Tuning a minibinder against a PaaI family thioesterase

The target is a PaaI family thioesterase from Caulobacteraceae: MSADTLTPDAAVKGGAVVPVAFDLDPNHSGREMLERWRELGFSAGGFLTRLSCLVAEMGEGYAKIVCDIDPGHANFVGLVHGGVTAAMIDMAGGGAALSLLKPGEAALSADITMRYLNPIPADCPQVTAEGRVTYHDARKIIVDVSVTLPDGQVAAMGVVGMAVRKGR

The starting design is a 75-residue, two-helix minibinder: SSELSDEYKAEMRELLKEKRSYRQGALEGYKERKAEVEAMGDTPENRKEIKRLDGAIAWSEKMIAIYTRLIRLLQ

Co-folded model of the target and the binder:
Amino acid sequence: MSADTLTPDAAVKGGAVVPVAFDLDPNHSGREMLERWRELGFSAGGFLTRLSCLVAEMGEGYAKIVCDIDPGHANFVGLVHGGVTAAMIDMAGGGAALSLLKPGEAALSADITMRYLNPIPADCPQVTAEGRVTYHDARKIIVDVSVTLPDGQVAAMGVVGMAVRKGR
Amino acid sequence: SSELSDEYKAEMRELLKEKRSYRQGALEGYKERKAEVEAMGDTPENRKEIKRLDGAIAWSEKMIAIYTRLIRLLQ
């Protein structure tokens, strides 16, 4: 179906088709799901692509998200919008947690606590978020995240609490 | 399990082409600015700026390659 066939109600209310970014197999571990997504080139759609965010690296309890900064990320004063930083913290939290999930498990963000430490100039070419798991049990995963500029300056720090669920 | 629709894939390809186009323009701007700074003389300030521009150039080249690969994967 082309975009020309969408009803006015769906278009007016922002009723967009939001496709699944990857096919979830309940028999796959979180690492297997990340590996499948990496084969798709880190970000084949969805919110990550909209923000120009990519999963750059991953490991056991670790994820690195990079954002390719463009003028669409800017606020009214020429800085990267704080919402971009918050989204990157959530993405790094989710990515690090996903790497530890057993088959049949899912993880959802339950809380984010963060502090903005230094502004990010909108002409900065990239920003990096690194998430590292600091606690993991059957029901929760806690991830510490730092957001850095290319020169190593820390723009923000946060903690993401992930709730682990069965029946992904 | 489902695959992305043809309409969604087409929309994502166009979005990625826009991102690549922006990054291509930024790359050209960084290269032009680097040549300008190189012509200004060898000072600590100019060396620092050239180092920053080299990083931005390398990043831009990497992102152009990544966007090109993603566009191909959505064919």

The site spans helical target residues such as Phe42, Ser43 and Thr49, strand residues Leu54, Val66 and Asp68, and loops carrying Ala21, Asp70 and Pro125. All structures and outcomes here are computed, and none has been tested experimentally. Each mutant is compared with the parent, the best design up to that point, and substitutions always refer to the binder.

Is the Ala56→Glu, Trp59→Phe mutant a tighter or a looser binder than the parent?

Result: Far looser, by prediction. In the parent's second helix, Ala56 rests on target Pro125, while Trp59 lies against target Val66, Asp68, Pro125 and Gln126 and hydrogen-bonds to Asp68 and the Pro125 backbone. Phenylalanine cannot make those bonds, and glutamate puts charge beside a nonpolar ring. Either could matter, but the mutant has no reliable pose to inspect.

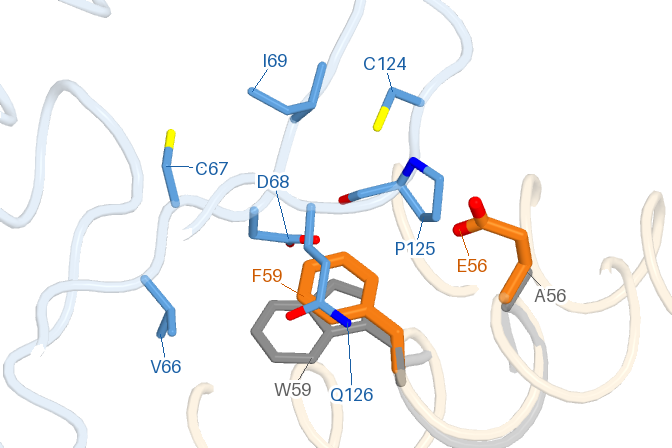
Trp59→Phe and Ala56→Glu overlaid on the parent's pose near target Asp68 and Pro125, with old side chains gray, new ones orange and target residues blue. Here and below, any dashes link polar atoms that lie close in one sampled model; the text counts only contacts that most of the models share.

Is binding better after Ile66→Glu, or not?

Result: Not better; predicted binding is about the same. The pose shifts, but glutamate touches target Leu54 as isoleucine did, perhaps through its methylene groups. The parent stays.

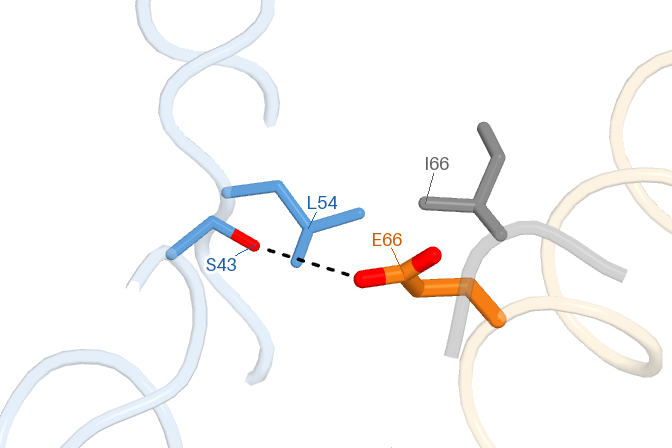
Ile66→Glu with target Ser43 and Leu54.

If Glu7→Leu and Tyr67→Glu were made, would binding suffer?

Result: Yes, it is predicted to suffer badly. Glu7, in the first helix, has no lasting target contact, whereas Tyr67 lies against target Asp68 and hydrogen-bonds to it. Facing that aspartate with another negative charge is the likelier problem, though the substitutions are not separated and no dependable pose emerges.

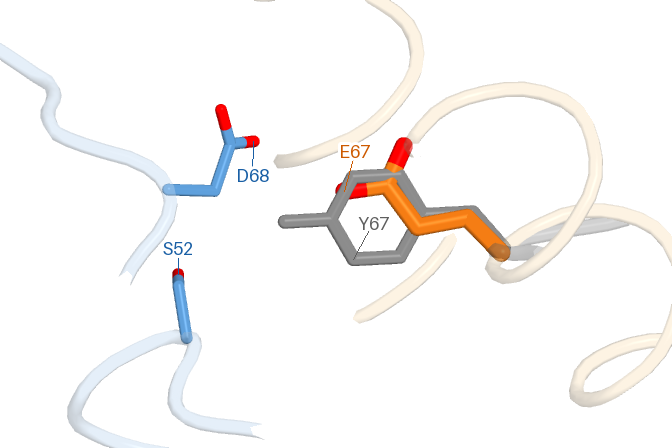
Tyr67→Glu overlaid on the parent's pose, with target Ser52 and Asp68.

Are Tyr67→His and Leu74→Pro together a help, a hindrance or neither?

Result: A hindrance, in the model. The shorter histidine only grazes target Asp68, without tyrosine's hydrogen bond. Proline gives up Leu74's faint contact with target Ala44 and may disturb the end of the helix. New contacts from the first helix to target Thr49 and Arg50 do not compensate.

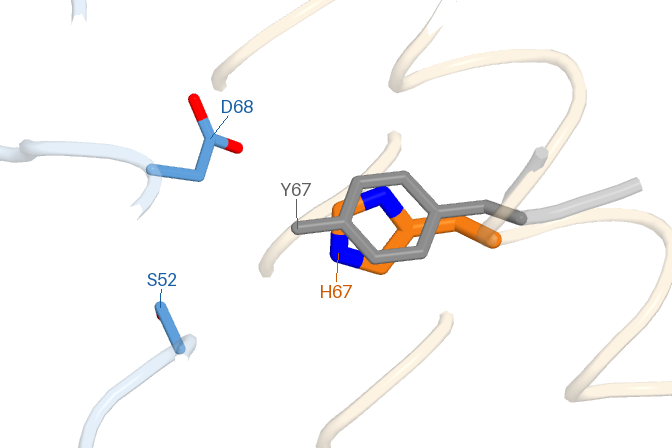
Tyr67→His with target Ser52 and Asp68.

How would binding shift if the binder took on Glu3→Asn and Tyr8→Gln?

Result: It is predicted to strengthen, and this mutant becomes the parent. In the N-terminal loop, Asn3 brushes target Val20, where Glu3 had no steady partner. Gln8 meets target Val17 in place of tyrosine's contacts with Pro19 and Gly45, and binder Lys19 settles against target Arg50. Smaller, neutral side chains may seat this end better, but neither substitution can take the credit alone.

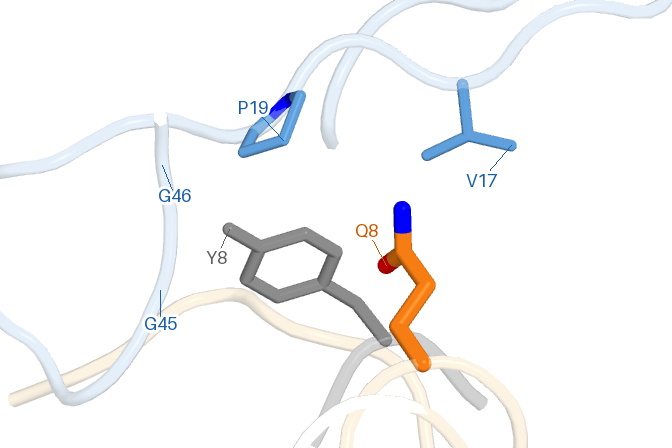
Tyr8→Gln with target Val17, Pro19 and Gly45.

How does Gln8→Leu rate as a modification?

Result: Very harmful, the prediction says. Leucine loses glutamine's contact with target Val17 and the pose moves, although binder Tyr67 picks up target Phe42. Tyrosine and glutamine both have polar tips and longer reach, which may matter here, but the contacts do not explain so large a drop.

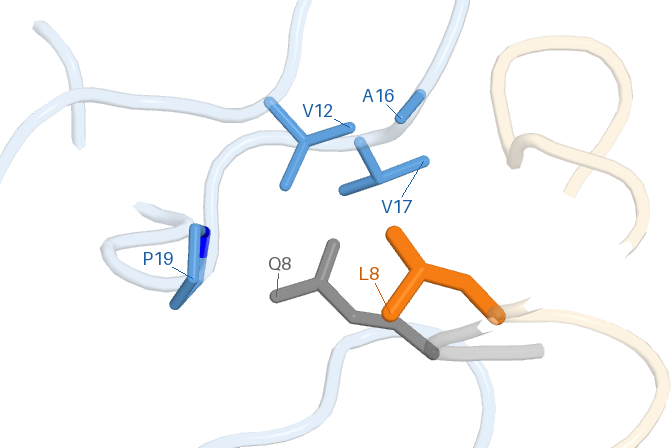
Gln8→Leu with target Val12, Ala16, Val17 and Pro19.

Does Leu70→Asn make a tighter or a looser binder?

Result: Much tighter, as modeled, so this is the new parent. Leu70, late in the second helix, simply leaned on target Ala44. Asparagine hydrogen-bonds to the backbone of target Phe42 and Ser43 and to the Ser43 side chain, while also resting against Phe42. Its amide probably satisfies polar groups that leucine could not.

Other contacts rearrange too. Binder Leu16 moves from target Thr49 to Phe42, Lys19 trades packing on target Arg50 for Ser52, Leu4 gains target Ala21, and Met63 leaves target Leu54.

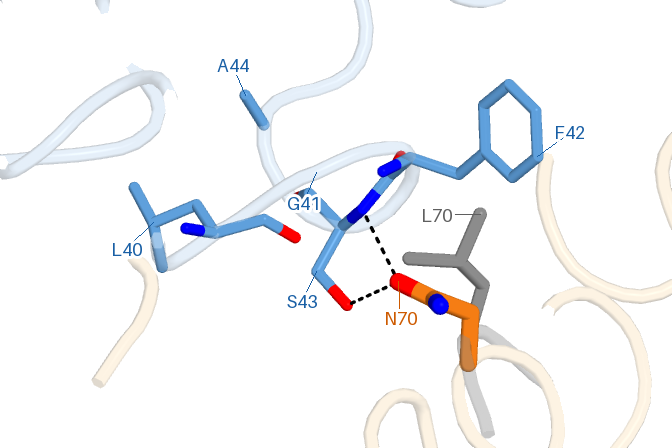
Leu70→Asn with target Phe42, Ser43 and Ala44.

Does Pro44→Ala improve binding?

Result: No, the prediction is essentially unchanged. Alanine generally suits helices, but neither residue engages the target from this second-helix position. Pro44 stays.

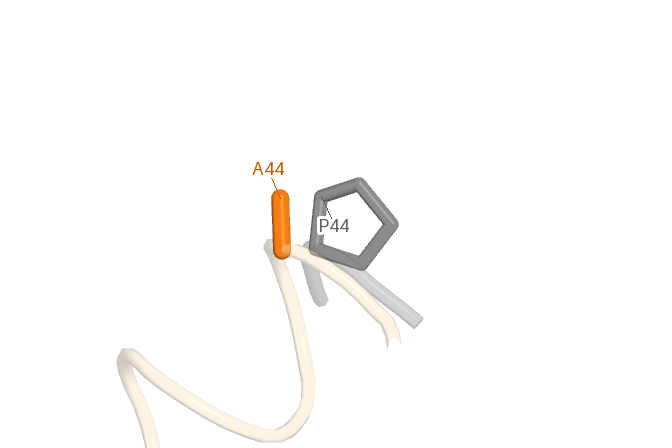
Pro44→Ala, with no target residue near enough to draw.

Would binding suffer with Ser2→Leu and Ile66→Glu?

Result: No, it is expected to hold steady. Leu2 settles on target Leu40, where serine only skimmed target Ala21 and Ser43, and Glu66 keeps isoleucine's contacts with target Phe42 and Leu54. Binder Arg69 gains a hydrogen bond to the target Glu39 backbone, while Lys19 loses its salt bridge to target Asp70. Gains and losses may cancel, and the parent is kept.

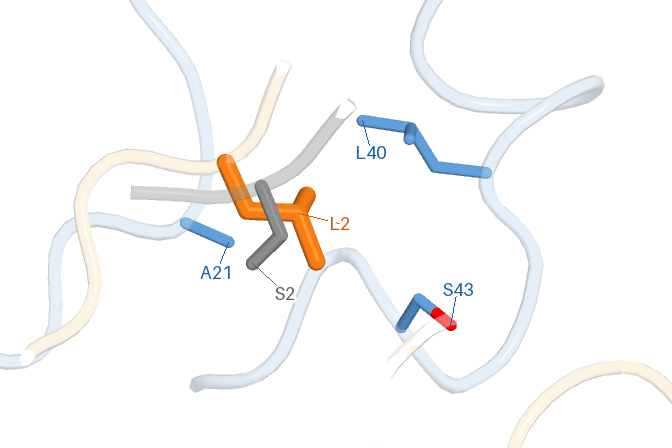
Ser2→Leu with target Ala21, Leu40 and Ser43.

What is the verdict on Ser2→Leu paired with Leu74→Asn?

Result: A predicted hindrance. Leu2 now only grazes target Val20, and binder Leu4 leaves target Ala21. Asn74 replaces leucine's packing on target Ser43 with a hydrogen bond. Since Leu2 was tolerated in the previous mutant, suspicion falls on Asn74, though it is not isolated. A new hydrogen bond need not repay lost packing.

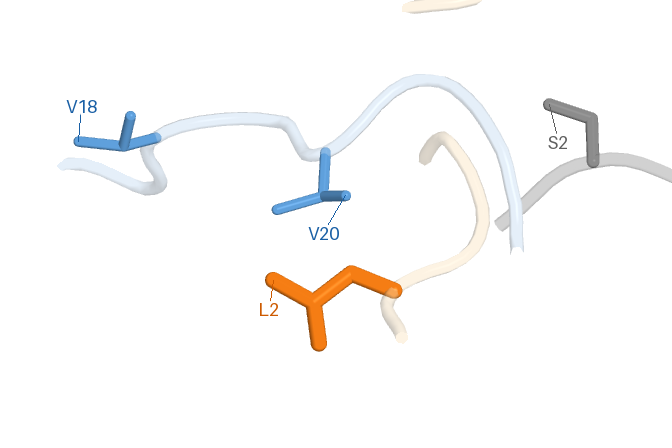
Ser2→Leu with target Val18 and Val20, the parent overlaid on the mutant's pose.

How would binding shift with Met12→Asn?

Result: It would probably not shift, according to the model. Methionine, in the first helix, lies on target Gly45 and Thr49, whereas asparagine hydrogen-bonds to the target Phe42 backbone. Binder Leu15 takes over the Thr49 contact, which may help make this an even exchange. Met12 remains.

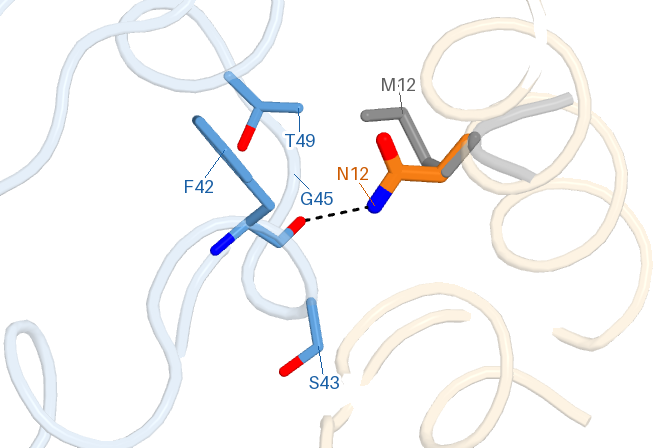
Met12→Asn with target Phe42, Gly45 and Thr49.

How do Asn3→Met and Trp59→Gln rate together?

Result: Severely harmful, by prediction. In this parent, Asn3 rests on target Ala21 and forms a backbone-to-backbone hydrogen bond with it; methionine touches target Val20 instead. Gln59 retains only tryptophan's contact with target Gln126, losing both hydrogen bonds, and binder Ala56 comes off target Pro125. Losing the broad indole ring looks costly, but the loop change may contribute.

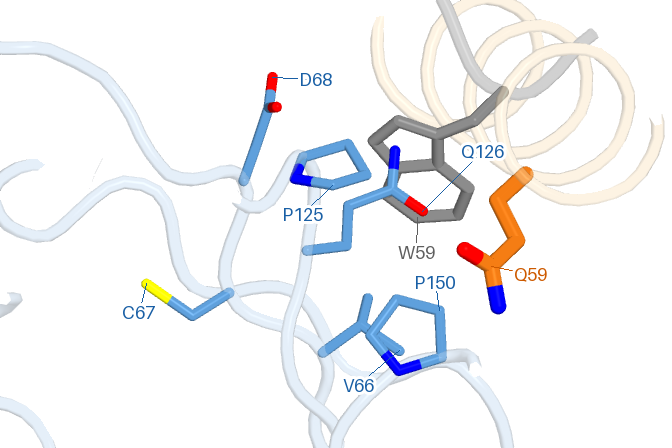
Trp59→Gln with target Val66, Asp68, Pro125 and Gln126.

Is the Asp6→Pro mutant tighter or looser?

Result: Neither; predicted affinity is about that of the parent, which stays. Position 6 makes no steady target contact either way, and proline is often tolerated at the start of a helix.

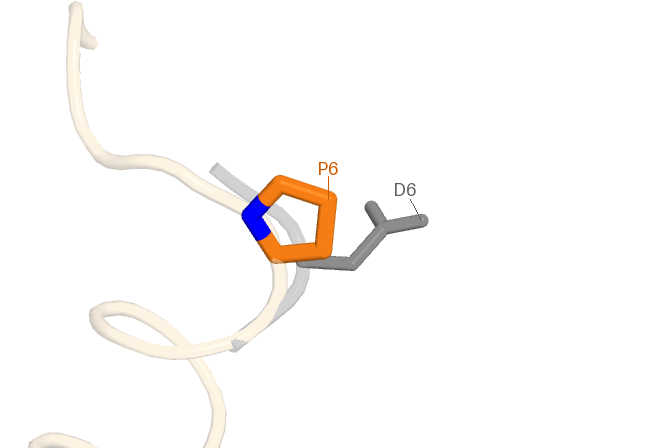
Asp6→Pro, with no target residue in drawing range.

Is binding better after Glu32→Ala and Arg47→Gln?

Result: No, computed binding is much the same. These positions, one on each helix, are away from the target before and after, which probably explains why removing their charges matters little. Neither substitution is kept.

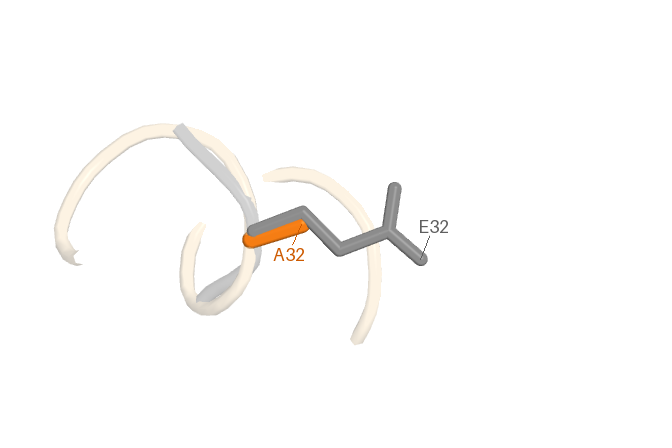
Glu32→Ala, with no target residue close enough to show.

If Ser1→Asn were made, would binding suffer?

Result: No, it holds level in the model. Serine brushes target Arg36 and Leu40, while asparagine bonds to Arg36 through its own backbone, and binder Leu4 slips off target Ala21. A bond at a potentially mobile chain end may be worth little. Ser1 stays.

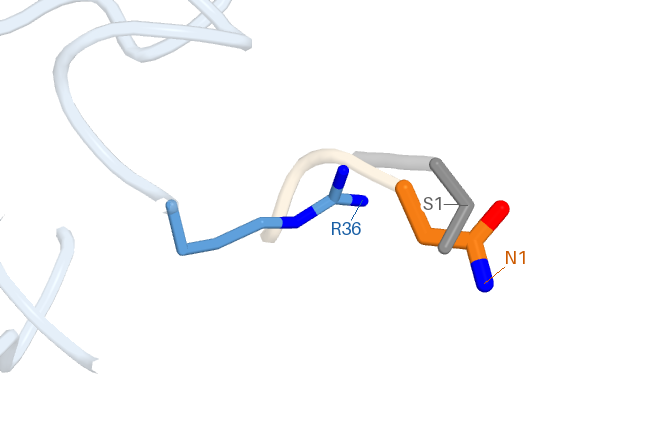
Ser1→Asn with target Arg36.

Are Asn3→Leu and Ala56→Glu a help, a hindrance or neither?

Result: A major hindrance, as predicted. Leu3 loses asparagine's hold on target Ala21, binder Leu4 lets go as well, and Asn70 loses a hydrogen bond to target Ser43. Glu56 still touches target Pro125, as alanine did. Asparagine may favor a loop shape that permits the backbone bond, but Glu56 also appeared in an earlier poor mutant, so blame cannot be assigned.

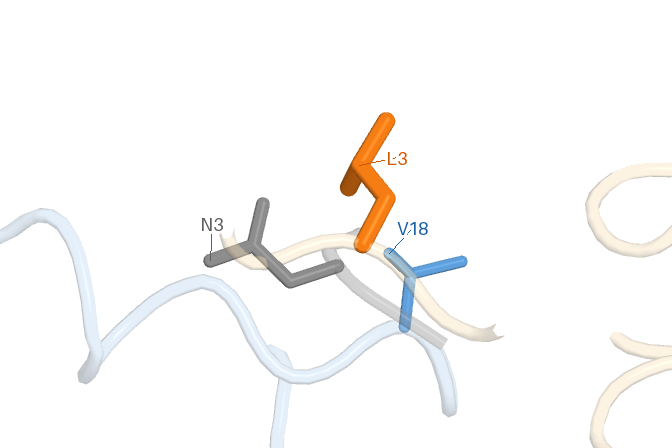
Asn3→Leu with target Val18, the parent overlaid on the mutant's pose.

The best design carries Glu3→Asn, Tyr8→Gln and Leu70→Asn, has a confidently modeled interface and is predicted to bind far better than the start: SSNLSDEQKAEMRELLKEKRSYRQGALEGYKERKAEVEAMGDTPENRKEIKRLDGAIAWSEKMIAIYTRNIRLLQ

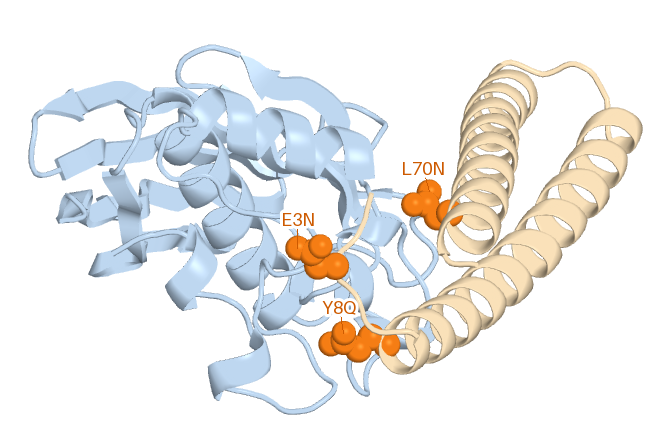
The final complex, with the target pale blue, the binder pale orange and side chains that differ from the start as orange spheres.

The predictions favor a small amide at binder position 70, bonding to target Phe42 and Ser43, with Leu16, Met63, Ile66 and Tyr67 also gathered around Phe42. They favor keeping the binder's partners for target Asp68: the hydrogen-bonding aromatics Trp59 and Tyr67, and the salt-bridging Arg23. Binder Lys19 similarly pairs with target Asp70, although neither basic residue was varied. Near the N-terminus, they favor Asn3 against target Ala21 and glutamine at position 8, even though Gln8 makes no steady contact in the final model.

The clearest thing to avoid is leucine at position 8. On the evidence of paired substitutions, the predictions also discourage smaller side chains at 59 and 67, hydrophobic replacements for Asn3, glutamate at 56, and proline or asparagine in place of Leu74. Positions 1, 12 and 66 tolerate the polar replacements tried, while the changes away from the interface offer no predicted gain.